Q: The target is an HPr domain-containing protein from Collinsella: MITISHVILSPQGLHARPIAQLCRCALDHASAIAVATRGNEADARDMVALMGLDARAGDELIITVEGPDEEPCAAAVRELCATAL

The starting nanobody, numbered sequentially along its chain, is: QVQLQESGGGLVQAGGSLRLSCAASGRTSSINVMAWFRQTPGKEREFVAAIKLSSGGTLYADSVKGRLTISRGNAKNTVSLQMNVLKPDDTAVYYCAALERRGGRHRLYWGQGTQVTVSS

Folding the sequences together gives this model.
């Protein structure tokens, strides 16, 4: 299990584009991706649940990656965080 | 309990338009997102669109390519789906969904669905 901490820098927060990117990343890997902030969590394959997190600029995301391909999956998540969040 | 009631489905010719509506009733205070899904026989339900009730922020599936628009209705906890330039491939049962957040958990409630049939 790999844990990633990221503070959202994008002024739009966790909006439609990064939600779609997270979901695509989760669908492209065998590992489970969970996204948590402010005491709420969502599976990254569930775009409606990610939207419901209501994560905004300045919020800390705690992202856990667990599965057989967790290393390349976590690398993809880190890249997504750096470029889109 | 949350109950969802869809309306506005029906038969329409290709190129036509329909407007679906959905109203949530019951214990709705913790509902923060409403959404539309659709399903054809033999396939899993497909996400179509979602909207945050507080902000109006929207999310769309790539498959609808800007032809479908979700919006909040005038009544509380009501959403609509404007469907333009309809294609036979849009034929499906359309389900309204509402996301409830309570504590650190969430639950998705479903309507009974409304049939949309697009003839060529």
């Amino acid at each position: 299990m790999i844990t990633i901490s990221h503070v959202i820098l994008s002024p739009q927060g966790l909006h439609a584009r990064p939600i779609a990117q997270l979901c695509r990343c989760a669908l492209d890997h065998a590992s489970a991706i969970a996204v948590a902030t402010r005491g709420n969590e969502a599976d990254a394959r569930d775009m409606v649940a990610l939207m419901g997190l209501d994560a905004r600029a300045g919020d800390e995301l705690i992202i856990t990656v667990e599965g057989p391909d967790e290393e390349p999956c976590a690398a993809a998540v880190r890249e997504l965080c750096a470029t889109a969040l | 309990q949350v109950q969802l009631q869809e309306s506005g489905g029906g038969l329409v010719q290709a190129g036509g338009s329909l407007r679906l509506s959905c109203a949530a009733s019951g214990r709705t205070s913790s509902i923060n997102v409403m959404a539309w899904f659709r399903q054809t026989p033999g396939k899993e339900r497909e996400f179509v669109a979602a909207i945050k009730l507080s902000s109006g922020g929207t999310l769309y599936a790539d498959s609808v390519k800007g032809r479908l628009t979700i919006s909040r209705g005038n009544a509380k906890n009501t959403v609509s789906l404007q469907m333009n330039v309809l294609k036979p491939d849009d034929t499906a049962v359309y389900y309204c969904a509402a996301l409830e957040r309570r504590g650190g958990r969430h639950r998705l409630y479903w309507g009974q669905g409304t049939q949309v049939t697009v003839s060529s």

Every structure and outcome here is a prediction, with no binding measurements behind it.

Q: The first step is A50→K in the binder's CDR2, where alanine rests against target M51. What happens?

A: It ranks far worse than the start, and no reliable pose emerges. A long, charged lysine probably fits poorly against this hydrophobic spot.

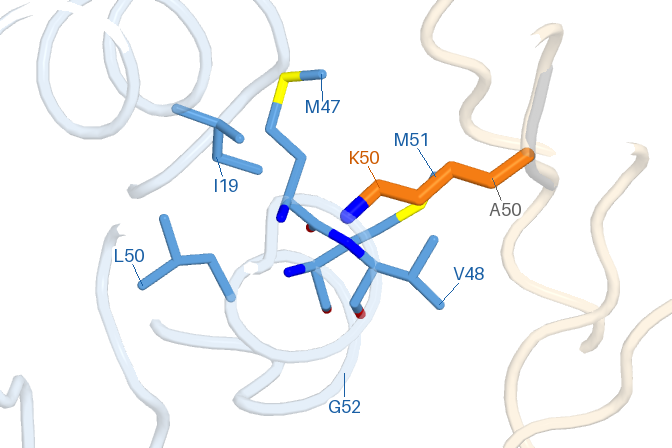
Binder A50→K overlaid on the earlier pose near target M47, V48 and M51, with the old side chain gray, the new one orange and target residues blue. Throughout, dashed lines are the polar contacts of just the one model drawn; the description keeps to bonds found in a majority of the models.

Q: Also in CDR2, L59 lies against target A16, M47 and M51. What about L59→Y?

A: Predicted affinity is far lower, and the binder's placement becomes uncertain. The rigid ring may be too bulky here.

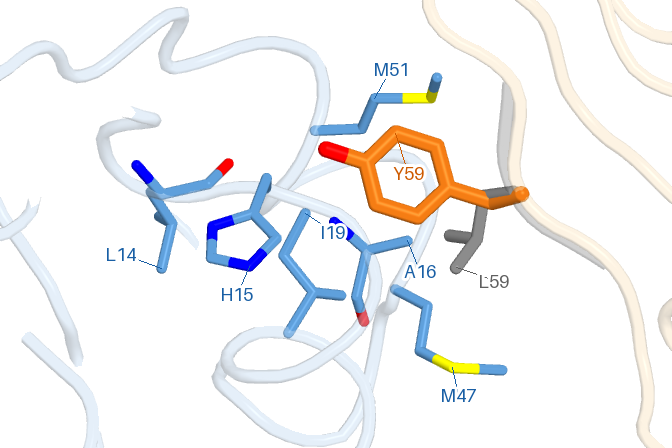
Binder L59→Y overlaid on the earlier pose near target A16, M47 and M51.

Q: In CDR3, G103 only grazes target N40. How does G103→R fare?

A: It ranks far better and becomes the running best. Arginine itself only brushes target G39 and N40, but binder G104 gains backbone hydrogen bonds with target G39 and E41, and binder R105 settles against E41. Although binder V33 loses contact with target V48, replacing a flexible glycine may favor a loop shape that pairs with the target's strand.

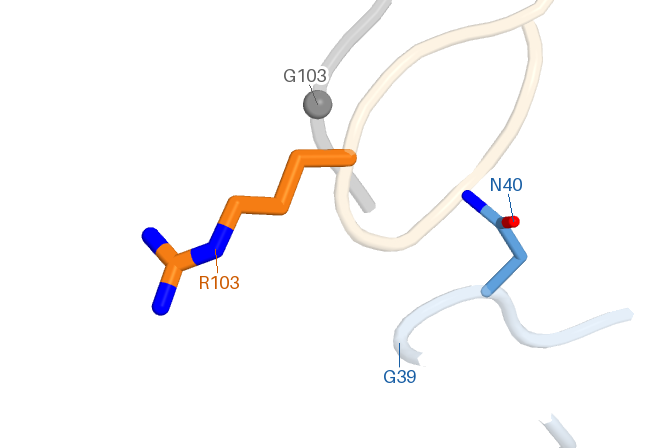
Binder G103→R beside target G39 and N40.

Q: L99, in CDR3, leans on target V48. What does L99→V do?

A: It is expected to reduce affinity sharply, and it yields no dependable pose. Valine, shorter and branched near the backbone, may not reach as leucine does.

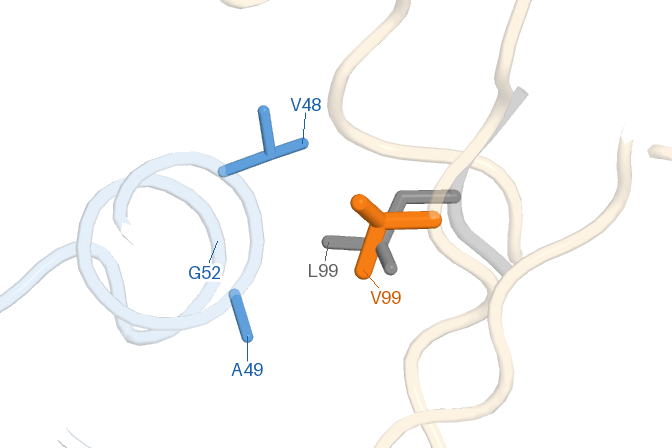
Binder L99→V near target V48, A49 and G52.

Q: Next come H106→Q and L108→Y together in CDR3. The histidine contacts target N40 and G52, hydrogen-bonding to G52's backbone, while the leucine skims target V48.

A: The pair ranks better and is carried forward. Q106 hydrogen-bonds to the backbone of target E41 and A49 and still touches G52. Y108 lies against target D46 and V48 and hydrogen-bonds to D46. These gains plausibly outweigh binder R105's lost salt bridge with target E41, though neither mutation can be credited alone.

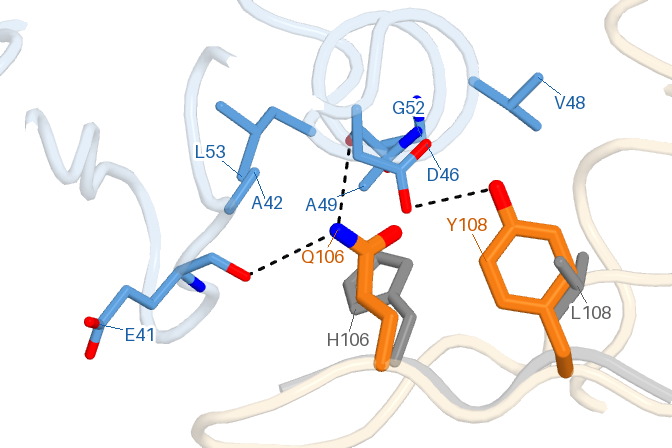
Binder H106→Q and L108→Y among target E41, D46, V48, A49 and G52.

Q: What if L99, still against target V48, changes by L99→N?

A: Predicted affinity is lower than for the running best. Asparagine makes only glancing contact with target V48, A49 and G52. Its polar amide is probably a poor substitute for leucine's hydrocarbon surface.

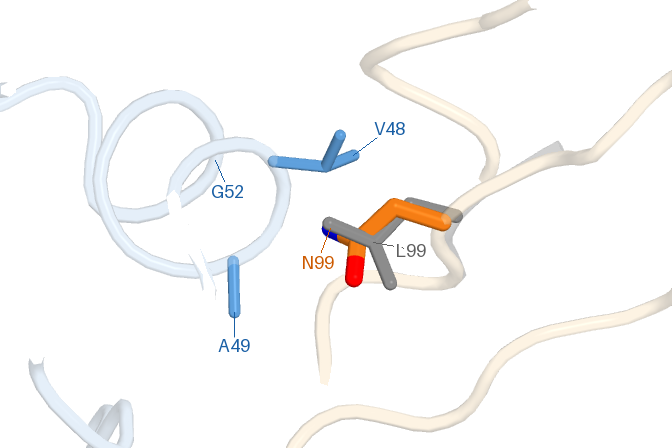
Binder L99→N near target V48, A49 and G52.

Q: In CDR3, R102 makes a backbone hydrogen bond to target N40, and G104 pairs with the backbone of target G39 and E41. How do R102→F and G104→T fare together?

A: The ranking is about the same, so neither is kept. F102 finds no lasting contact, and T104 only brushes target G39, N40 and E41. Binder R103 picks up a backbone hydrogen bond to N40, which may partly compensate.

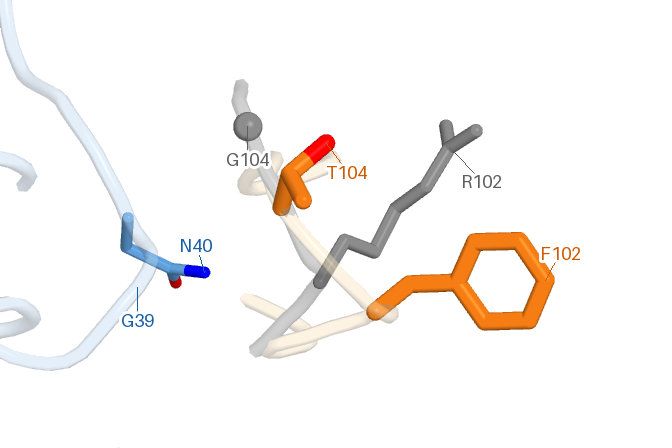
Binder R102→F and G104→T beside target G39 and N40.

Q: R101, in CDR3, rests on target N40, close to the likewise positive target R38. What about R101→Y?

A: This is expected to enhance affinity and gives the new running best. Tyrosine lies against target N40, G52 and L53 and hydrogen-bonds to A49's backbone. Binder R105 regains its salt bridge with target E41, although binder R102, G104 and Q106 each lose a hydrogen bond. Broader packing and relief of charge repulsion probably both help.

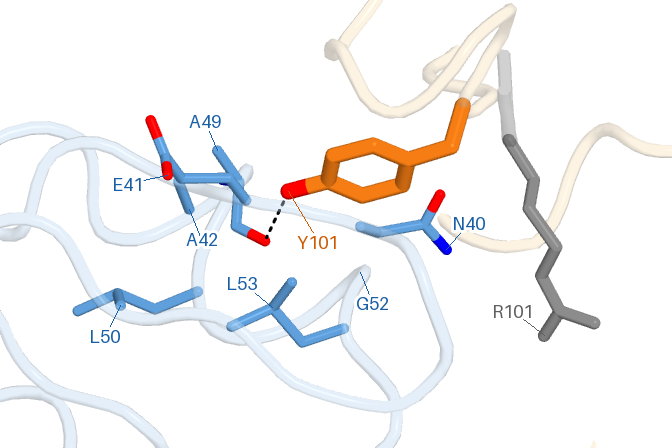
Binder R101→Y among target N40, A49, G52 and L53.

Q: With that tyrosine spanning target N40, A49, G52 and L53, what does Y101→L do?

A: It ranks worse. Leucine keeps only the N40 contact, and binder R105's salt bridge disappears. Being uncharged seems insufficient: tyrosine's ring and hydroxyl likely matter too.

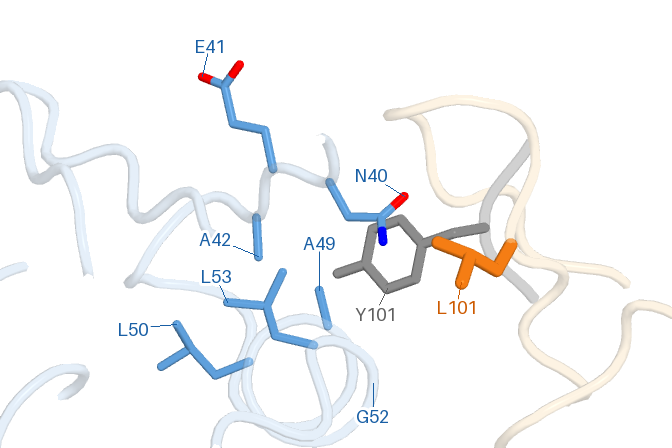
Binder Y101→L among target N40, A49, G52 and L53.

Q: Y108 covers target D46 and V48 and hydrogen-bonds to D46. How about Y108→R?

A: Predicted affinity is lower. Arginine forms a salt bridge with D46 and still meets V48, but binder V33 loses its contact with V48. The charge pair, perhaps weakened by water, apparently cannot replace the ring's packing.

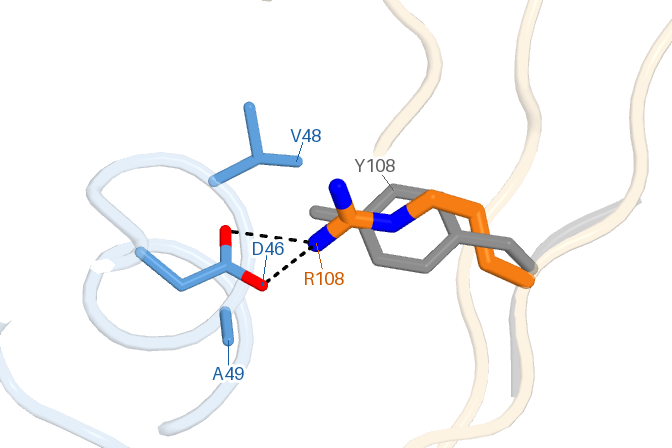
Binder Y108→R near target D46 and V48.

Q: T58, in CDR2, has only faint contact with target A16 and M51. And T58→V?

A: Predicted affinity is essentially unchanged, and threonine stays. Valine is similar in shape and just as peripheral, so losing the hydroxyl probably matters little.

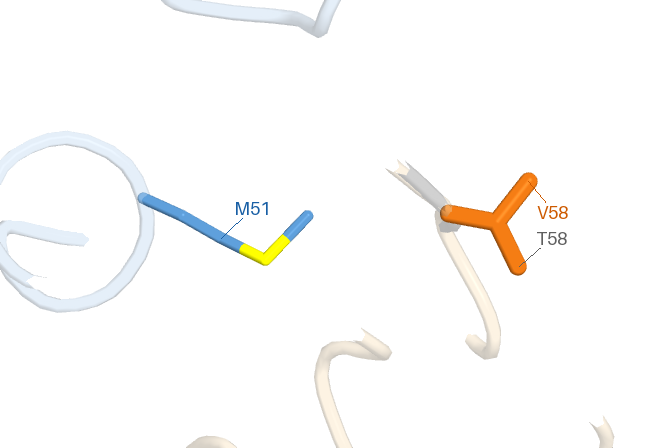
Binder T58→V near target M51.

Q: L99 now touches both target V48 and A49. What follows from L99→Y?

A: It ranks far worse. Tyrosine keeps both contacts, but binder A35 loses target V48, and binder Y101 and G104 lose their hydrogen bonds to the backbone of target A49 and E41. The larger ring may push its neighbors out of place.

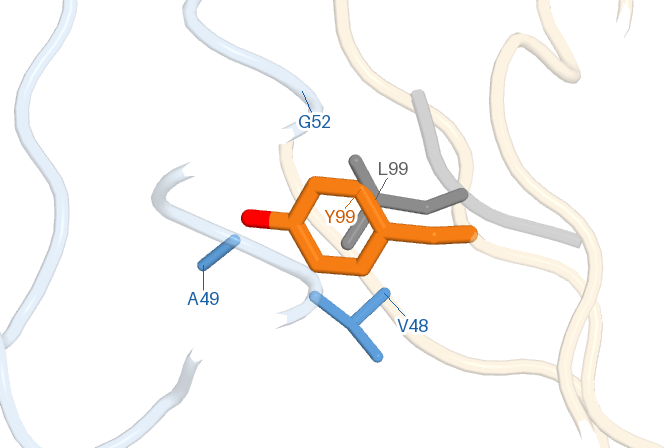
Binder L99→Y near target V48, A49 and G52.

Q: G104 makes a backbone hydrogen bond with target E41. What does G104→R bring?

A: It ranks about level with the running best and is not retained. Arginine preserves that bond and adds a salt bridge with E41. Binder R105 already pairs with this glutamate, so another positive charge may add little.

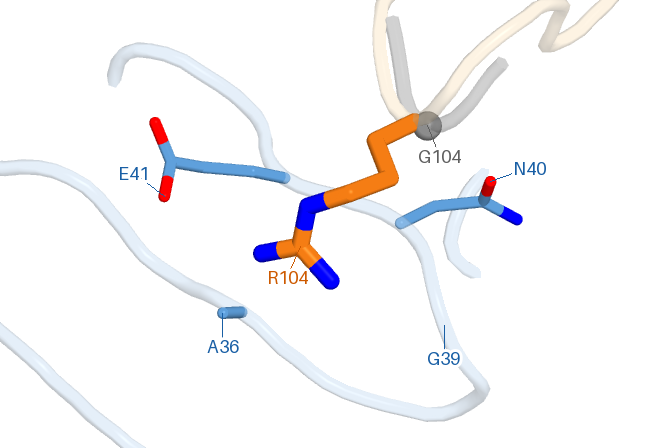
Binder G104→R beside target G39, N40 and E41.

Q: This step combines A50→I and Y101→G. The alanine lightly touches target V48 and M51, while the tyrosine contacts target N40, A49, G52 and L53.

A: Together they are expected to reduce affinity greatly, and no trustworthy pose results. Isoleucine may crowd the interface, and glycine removes the ring, but their effects cannot be separated.

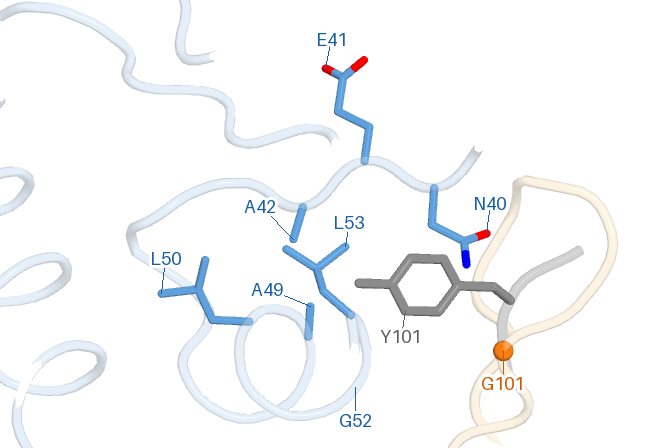
Binder Y101→G near target N40, A49, G52 and L53.

Q: L59 now sits against target A16, I19 and M47. How does L59→M compare?

A: Predicted affinity hardly moves, so leucine remains. Methionine keeps those contacts and adds target M51. Its flexible hydrophobic chain probably adapts to the same space.

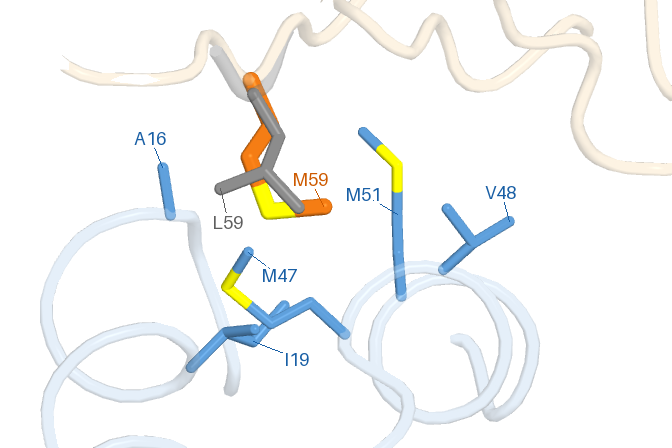
Binder L59→M among target A16, I19, M47 and M51.

Q: In CDR1, V33 nestles against target V48 and M51. What about V33→M?

A: It ranks far worse. Methionine keeps both contacts and reaches target G52, while binder L99 loses target A49 and binder R105 loses its salt bridge. The longer chain may disturb how CDR3 sits.

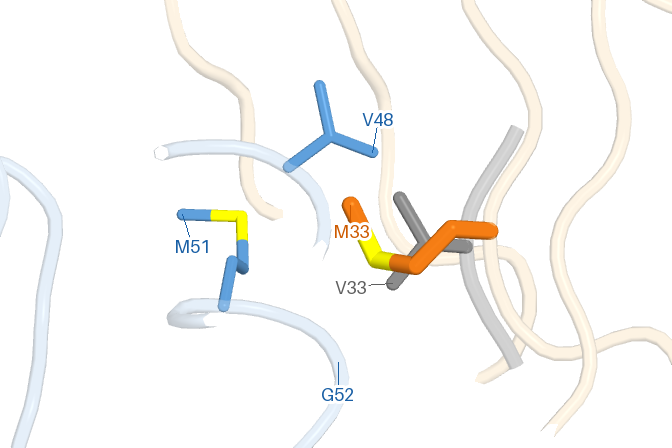
Binder V33→M against target V48, M51 and G52.

Q: With L59 on target A16, I19 and M47, what does L59→I do?

A: It is expected to reduce affinity. Isoleucine touches the same residues as methionine does, including target M51, while binder L99 loses target A49. The contacts do not clearly explain the drop, though branching near the backbone may fit less well.

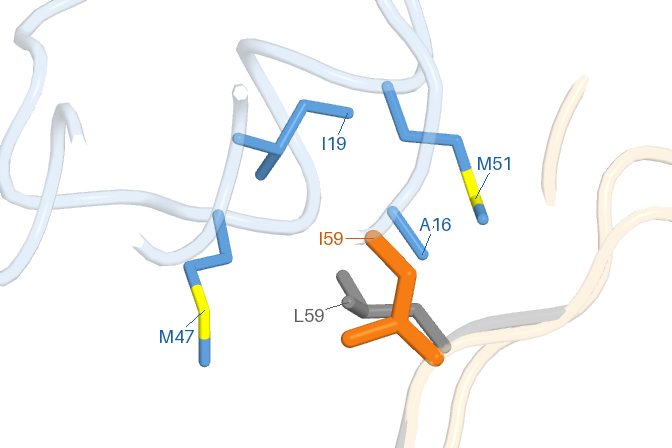
Binder L59→I among target A16, I19, M47 and M51.

Q: G57, in CDR2, just brushes target M51. How does G57→M fare?

A: The ranking is much the same, and glycine stays. Methionine lies against target H15 and M51, and binder A50 also meets M51. The added contact may only offset the cost of ordering a flexible side chain.

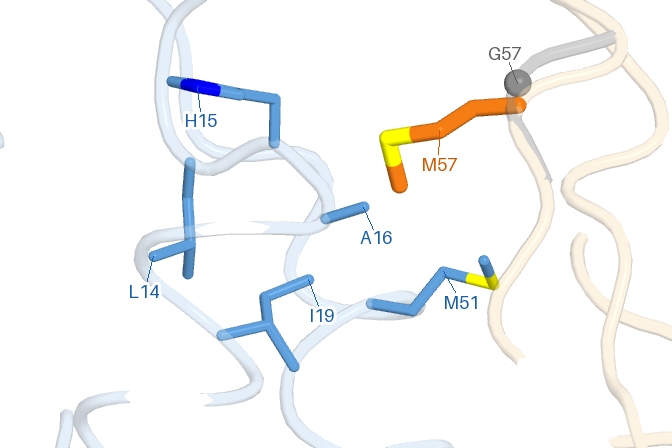
Binder G57→M near target H15 and M51.

Q: Which design ranks best overall?

A: The one carrying R101→Y, G103→R, H106→Q and L108→Y, all in CDR3. It ranks far better than the start and has a confidently predicted interface. Its sequence is: QVQLQESGGGLVQAGGSLRLSCAASGRTSSINVMAWFRQTPGKEREFVAAIKLSSGGTLYADSVKGRLTISRGNAKNTVSLQMNVLKPDDTAVYYCAALEYRRGRQRYYWGQGTQVTVSS

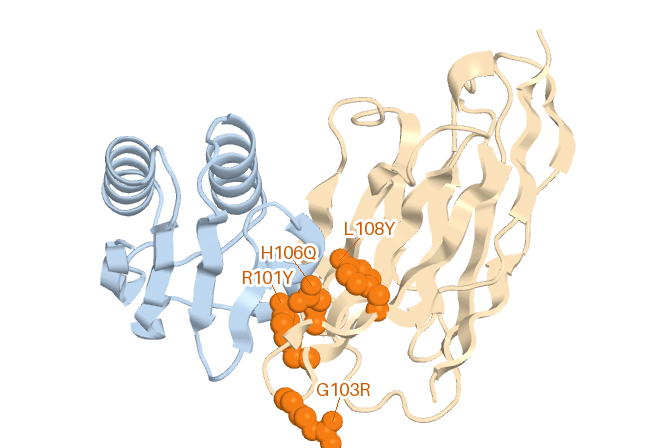
The final complex, with the target pale blue, the binder pale orange and side chains that differ from the start as orange spheres.

Q: What does this target want from a binder?

A: The predictions favor closely fitted hydrophobic side chains around target M47, V48 and M51, supplied by binder V33, A35, F37, F47, L59 and L99. Leucine is preferred at binder position 99, and leucine or methionine at 59.

Around that patch, they favor tyrosines that both pack and hydrogen-bond: binder Y101 at target N40, A49, G52 and L53, and binder Y108, introduced alongside Q106, at target D46 and V48. Arginine is preferred to glycine at binder 103, probably because it helps the backbone of 104 pair with target E41. Binder N32 hydrogen-bonds to the backbone of target G52, while binder K52 and R105 form salt bridges with target D54 and E41, respectively.

The predictions argue against extra bulk at binder 33 and 99, lysine at 50, tyrosine or isoleucine at 59, shorter or polar residues at 99, and giving up either tyrosine. Added contacts from binder 57 or 104 bring no clear predicted gain.